Let's begin with an arginine. It sits on a strand of our target, the cAMP receptor protein from Thalassoglobus, with a pair of aspartates just along the same strand and aromatic side chains nearby. Facing it is a nanobody of 125 residues.

Here is the target, which may be one domain of the protein: MSPEAKKHIQQFHKEIRSSRILDNLTLGEIERMGDHVRFDDFIKGADILSEGNTYQGLWLILDGTCKVIKRCGDQENVLATLEPGTVFGEMSFFECVPHSASVRAETNVKTLCLTREEFEALRTSCGTVNEKIAINLVKLISERLRRMDGWTCELIETDGSTQQHQEWHDFRARLYSDIFD

And here is the starting nanobody: QVQLQESGGGTVQPGGSLKLSCSAAPEYFSRFGVVGWFRQAPGQEREFVAGIVLDDGRTYYADSVKGRFTISRDNAMNAVYLQMNSVKAEDTAVYYCAADTRPFLSITASNYDYWGQGTQVTVSS

The predicted pose of the binder on its target:
């Protein structure tokens, strides 16, 4: 592990250890991962990921905040604010598909990034780390889906209209059928 | 071994304008995701100035040059330009063109794989 990588890992130990994608990695495993990650700085206003781009990577925010932005017609809608310790890029990481939203630096931002190429390289050097990251990614995606289900339920209760309830039911039915029939 | 070439450097008066050019052979240019300009003054670390994502034309600027500098591209000439307006003494530096094959809007110089030799810009009366 390079001296620069060791310094960053030590400096941002809290964000790394609290990360959902790096859960249950030992200190030795984090050091092995450190040979396969890059650290990048982004200025305020920069799109770290752009909606429609297909480049595959996992980003962990080490410092600063980001916004998740989706273009709907002529409007940009802020879907979320991401804080240090948060992972993004997960939805396209295993599938080469366009990113569904942009991730924009709200402040100056520092990230740790595991590119898809380095993830594959990690398999040959330390397959245990590769497997743990993959399992953690599945858990992260599943939790985000469960939160969406809960939020949908809250919207249905708040709105109260029969038409709104049917629209949400139809949305959920399409979502689950697209995954498996 | 030189994959990028800068031109257009020189001496300019404070408040004046200068246009820098960065070019590469077509086989390299087609592989680039981001082209950026960095600068280094004597005794200073290399710092990001401006960048452009070649796929979609998005641009981004360091705060110190925002509103004064403009980065642009010319697909026909496989070139990227830095238009420097309202230059200040603080803009005196060697300016480097750099490229990354990944389309990341990073200001981290060590992650750029391709570099030019640099061109001197001097702002003085």
């Amino acid at each position: 592990m390079s001296p620069e990588a060791k310094k960053h890992i030590q400096q941002f130990h809290k964000e790394i250890r609290s990360s959902r994608i790096l859960d249950n990695l030992t200190l030795g495993e984090i050091e092995r991962m450190g040979d396969h990650v890059r650290f990048d700085d982004f200025i305020k206003g920069a799109d770290i990921l752009s909606e429609g781009n297909t480049y595959q990577g996992l980003w962990l925010i080490l410092d600063g905040t980001c916004k998740v932005i989706k273009r709907c017609g002529d409007q940009e809608n802020v879907l979320a604010t991401l804080e240090p310790g948060t992972v993004f890029g997960e939805m396209s990481f295993f599938e080469c598909v366009p990113h569904s939203a942009s991730v924009r630096a709200e402040t100056n931002v520092k990230t740790l990034c595991l590119t898809r190429e380095e993830f594959e390289a990690l398999r040959t050097s330390c397959g245990t780390v590769n497997e743990k990251i993959a399992i953690n990614l599945v858990k992260l995606i599943s939790e985000r889906l469960r939160r969406m289900d809960g939020w949908t339920c809250e919207l249905i209760e708040t709105d109260g209209s029969t038409q709104q309830h049917q629209e949400w039911h139809d949305f959920r039915a399409r979502l689950y059928s697209d995954i498996f029939d | 071994q030189v994959q990028l070439q800068e031109s257009g450097g020189g001496t300019v008066q404070p408040g004046g304008s200068l246009k820098l050019s960065c070019s590469a052979a077509p086989e390299y240019f087609s592989r680039f995701g981001v082209v950026g300009w960095f600068r280094q003054a004597p005794g200073q670390e290399r710092e990001f100035v401006a960048g452009i994502v070649l796929d979609d034309g998005r641009t981004y600027y360091a705060d110190s040059v925002k509103g004064r500098f403009t980065i642009s591209r010319d697909n026909a000439m496989n070139a990227v330009y830095l238009q420097m307006n309202s230059v200040k003494a603080e803009d005196t530096a060697v300016y480097y063109c750099a490229a990354d094959t990944r389309p990341f809007l990073s200001i981290t110089a060590s992650n750029y794989d391709y570099w030019g030799q640099g061109t001197q810009v001097t702002v003085s009366s």

Every structure and every effect on binding that follows is computed, with nothing measured at the bench. Numbering runs sequentially along each chain, without any antibody scheme.

That arginine is target R38, and it forms a salt bridge with binder D100. The nanobody's CDR3 runs along the target strand from R38 to F42 and reaches Y55 and W59, while CDR2 meets the loop carrying target I43 and D47. Each trial makes one mutation in the best design so far, which I'll call the incumbent.

We start with T59->A in CDR2, and the variant is predicted to bind more tightly. Neither threonine nor alanine keeps a steady contact with the target, so the interface offers no explanation. A59 joins the incumbent.

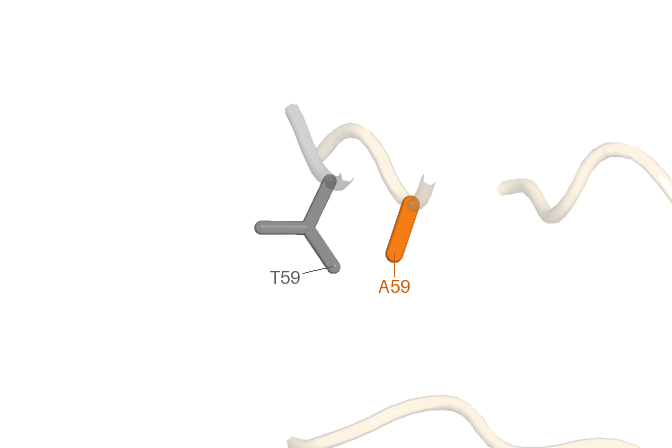
T59->A, with no target residue close enough to draw; in the close-ups, the old side chain is gray, the new one orange and target residues blue. The close-ups each come from a single predicted structure, whose polar contacts are dashed; some don't hold up in repeat predictions, and the text doesn't count them.

Next, P103->A in CDR3 gives what is expected to be a weaker binder. Proline rests against the ring of target Y55, whereas alanine only grazes target N53. Binder F48 and F104 also lose their packing on target I43 and C113, respectively. Alanine is probably too small to cover the tyrosine, and we keep proline.

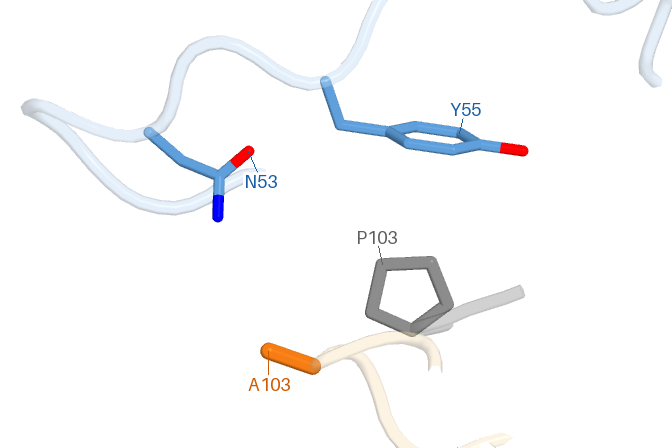
P103->A, shown with target N53 and Y55.

Back in CDR2, R58->G is predicted to bind more weakly. The incumbent's arginine hydrogen-bonds to target S50, while glycine makes no lasting contact, and the same F48 and F104 packing disappears. A long polar side chain seems useful for reaching this target loop, so arginine stays.

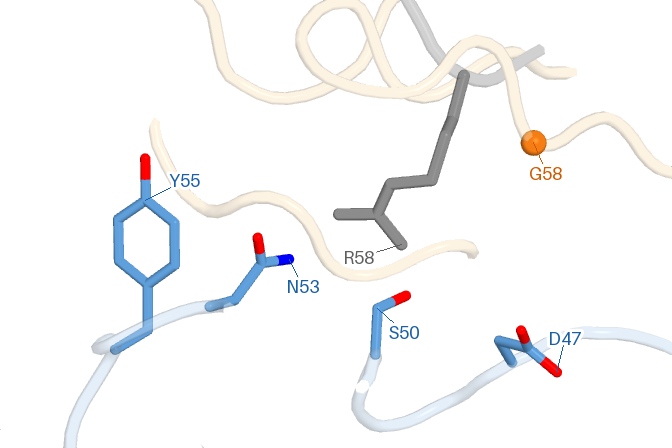
R58->G, shown with target D47, S50, N53 and Y55.

With N111->D in CDR3, we expect a far weaker binder. Asparagine lies against target R38 and hydrogen-bonds to the backbone of F39 and to D40. With aspartate, the nanobody cannot be placed reliably, so there are no new contacts to read. Plausibly, trading a hydrogen-bond donor for a negative charge goes badly beside D40. We retain N111.

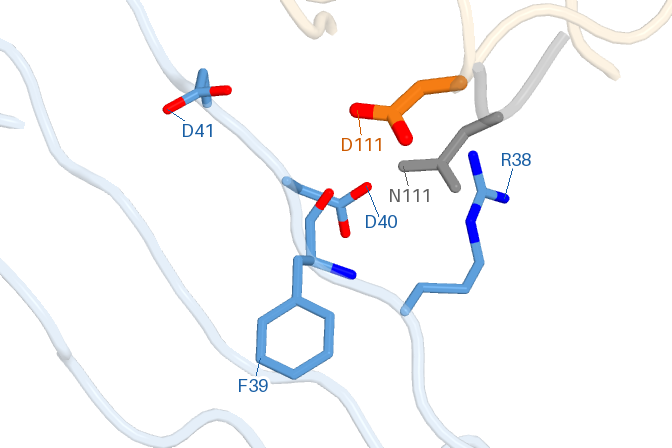
N111->D, shown with target R38, F39, D40 and D41.

Now T108->A, also in CDR3: the prediction is much weaker binding. Threonine hydrogen-bonds to both the backbone and the side chain of target D41. Alanine still touches D41 but makes neither bond, and binder F104 comes away from target R38 and C113. The hydroxyl looks like an anchor, and it stays.

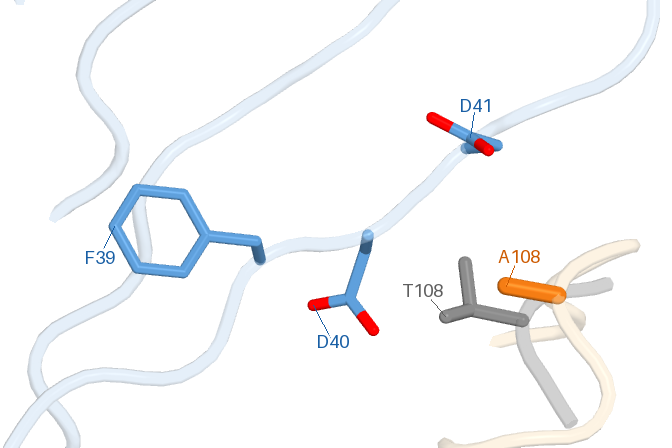
T108->A, shown with target F39, D40 and D41.

Nearby, S106->N is expected to make a weaker binder. Like serine, asparagine packs and hydrogen-bonds against target D40, and it also bonds to the backbone of D41. Binder N111 gains hydrogen bonds to target R38, but binder D100 loses its salt bridge there, and F104 leaves R38 and C113. The larger side chain may shift the loop at a cost the new bonds cannot repay. We keep serine.

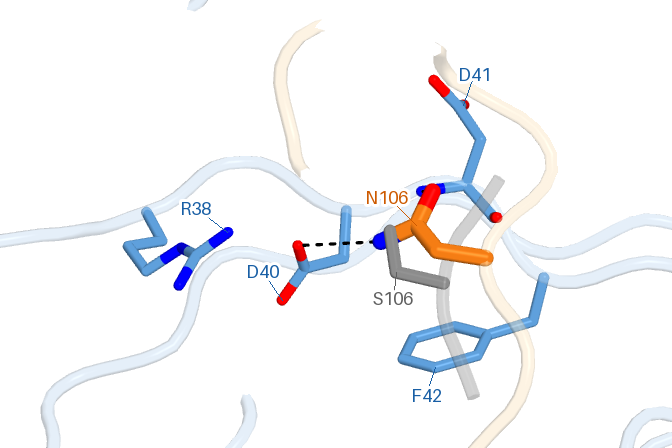
S106->N, shown with target R38, D40, D41 and F42.

One position earlier, L105->V is predicted to bind more tightly. Leucine only brushes target F42, and valine just as lightly brushes D41 and F42. Elsewhere, binder R58 loses its bond to S50 and nears target R71 and R104, both like charges, while binder F48 and F104 lose packing. These contacts don't explain the gain, though a beta-branched residue might favor an extended loop. V105 is carried forward.

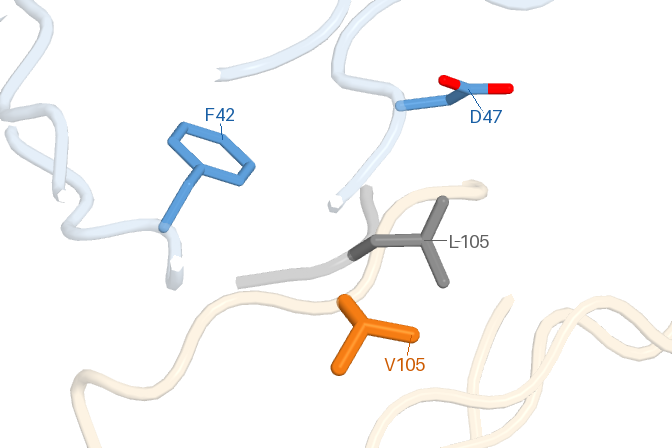
L105->V, shown with target F42 and D47.

For I107->R in CDR3, predicted binding is weaker. Both residues pair backbone to backbone with target D41 and pack on D41 and I43. Arginine adds a salt bridge to D41 and touches target N108, and binder R58 regains S50. However, binder T108 loses its bond to the D41 side chain, and binder R102 its bond to Y55. Perhaps arginine competes with threonine for the aspartate, so that a new salt bridge displaces something more useful. Isoleucine remains.

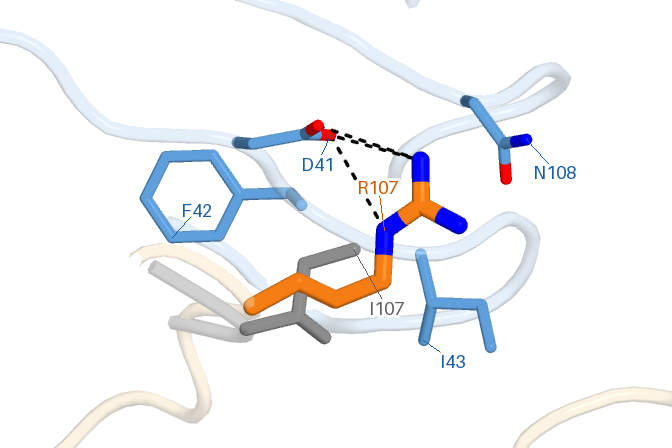
I107->R, shown with target D41, F42, I43 and N108.

Turn to R102->V in CDR3, which is expected to be a stronger binder. The arginine packs on target R38 and Y55 and hydrogen-bonds to Y55, but it holds a positive charge close to that of R38. Valine keeps the packing and gives up both the bond and the charge. Binder F104 now settles against target R38 and I48, and binder R58 is clear of target R71 and R104, although binder S106 loses a bond to the D41 backbone. Relief of repulsion is a likely contributor, and V102 enters the incumbent.

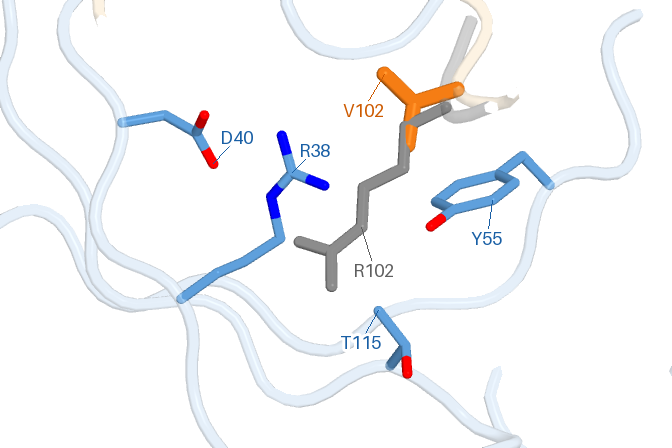
R102->V, shown with target R38, D40, Y55 and T115.

Returning to N111, the mutation N111->Y is predicted to bind more weakly. Tyrosine packs on target R38 and F39 and preserves the bond to the F39 backbone, but the bond to D40 is gone. Extra surface apparently cannot replace a well-placed amide, so asparagine stays.

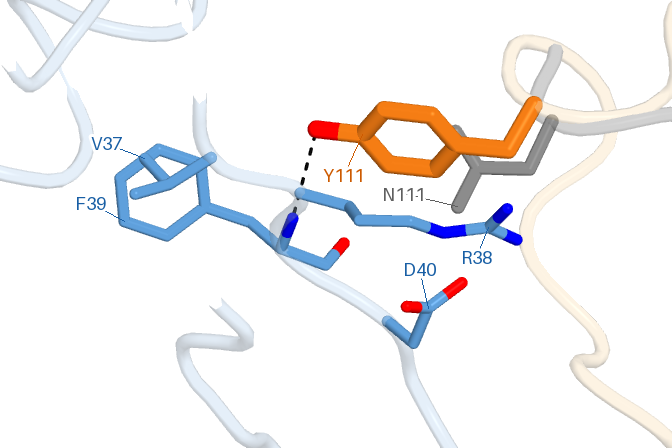
N111->Y, shown with target V37, R38, F39 and D40.

With I107->L, we expect binding to be about the same. Leucine keeps the backbone pairing with target D41 and the packing on D41 and I43, and adds contact with F42. Either aliphatic shape seems to serve where arginine does less well. The incumbent keeps isoleucine.

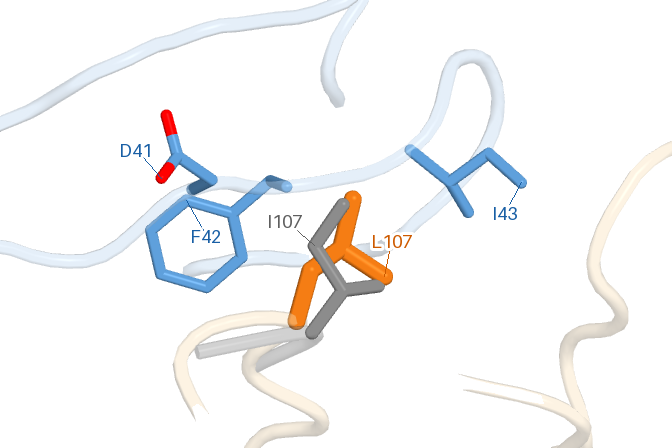
I107->L, shown with target D41, F42 and I43.

Then comes V102->F, expected to be a much weaker binder. Phenylalanine packs on target R38 and Y55, as valine does, and extends to T115. Binder S106 and S110 gain hydrogen bonds to the target's D41 backbone and E4, respectively, but binder F104 loses R38. Since phenylalanine is neutral too, removing the charge cannot be the whole story at this position. Bulk may crowd F104, and we keep the compact valine.

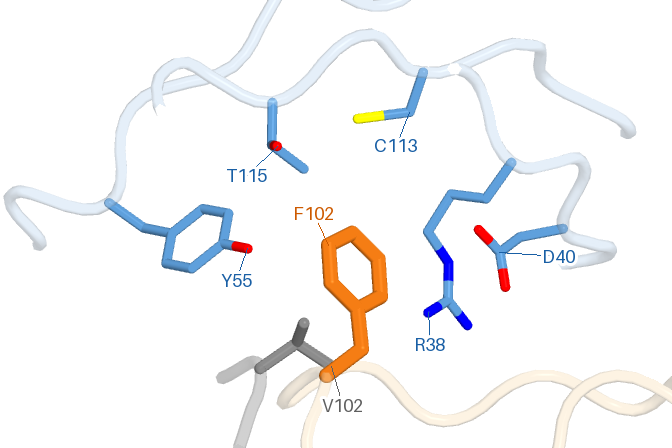
V102->F, shown with target R38, D40, Y55, C113 and T115.

N111->W is predicted to bind far more weakly. No dependable arrangement of the complex emerges to compare with asparagine's bonds to target F39 and D40. Taken with aspartate and tyrosine, this suggests a position suited to something small, neutral and able to donate hydrogen bonds. N111 remains.

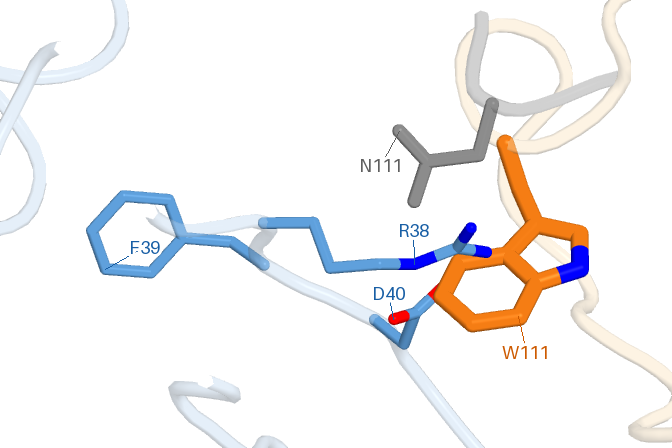
N111->W, laid onto the earlier design's pose, with target R38, F39 and D40.

For V105->D, the expectation is a far weaker binder. Valine only skims target D41 and F42, yet aspartate leaves the docking uncertain. A negative charge may be unwelcome near the F42 ring and the target's aspartates, so even a lightly touching position can matter. We keep valine.

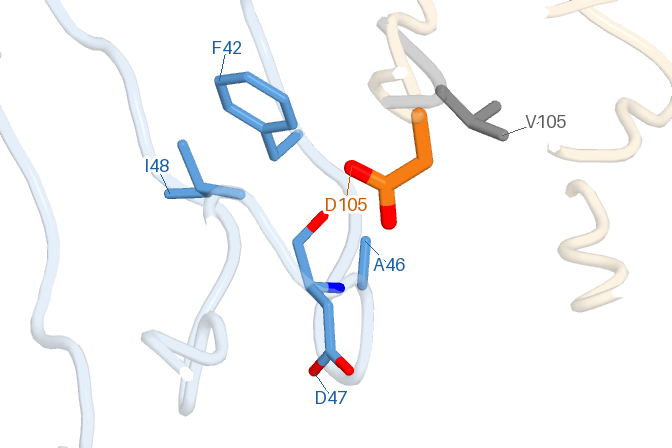
V105->D, laid onto the earlier design's pose, with target F42, A46, D47 and I48.

P103->M leaves predicted binding essentially unchanged. Methionine packs on target Y55 just as proline does, and binder F104 picks up contact with D40. Set beside alanine, this suggests that covering the tyrosine matters more than proline's rigidity. The incumbent keeps proline.

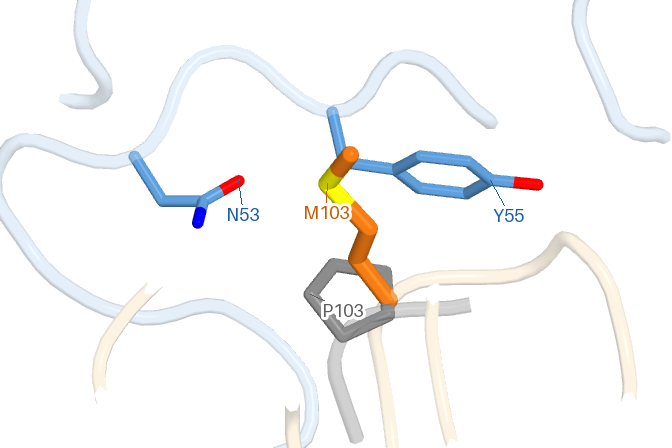
P103->M, shown with target N53 and Y55.

Our best design overall carries T59->A, R102->V and L105->V. It is predicted to bind far more tightly than the starting nanobody, and its interface is modelled with confidence.

Here is its sequence: QVQLQESGGGTVQPGGSLKLSCSAAPEYFSRFGVVGWFRQAPGQEREFVAGIVLDDGRAYYADSVKGRFTISRDNAMNAVYLQMNSVKAEDTAVYYCAADTVPFVSITASNYDYWGQGTQVTVSS

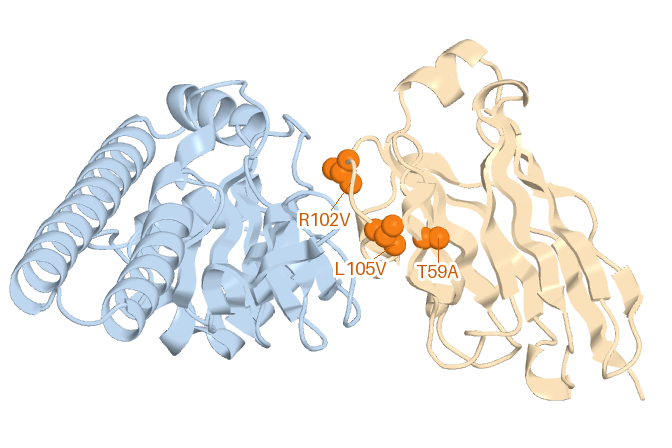
The whole final complex, with the target pale blue, the binder pale orange and the side chains that differ from the start as orange spheres.

So what does this target want? The predictions favor a CDR3 that follows the target strand with small, neutral polar side chains: S106 at target D40, T108 at D41, and N111 at F39 and D40. Among them, binder position 107 pairs with the D41 backbone and suits isoleucine or leucine against target I43.

Around target R38 and Y55, they favor a compact nonpolar residue at binder position 102, and enough side chain at 103 to cover the tyrosine. Binder D100 salt-bridges to R38, and F104 nestles among target R38, F42, I48, Y55 and W59, though neither is tested by mutation. In CDR2, R58 reaches target D47 and S50, and the untested Y60 lies along the same loop. Alanine at 59 and valine at 105 are favored for reasons the contacts leave open.

The predictions argue against aspartate at binder positions 105 and 111, arginine at 102 and 107, aromatic bulk at 102 and 111, enlarging S106 to asparagine, and stripping the polar groups from R58 or T108. Above all, they favor preserving the hydrogen bonds along the strand over adding contacts that disturb them.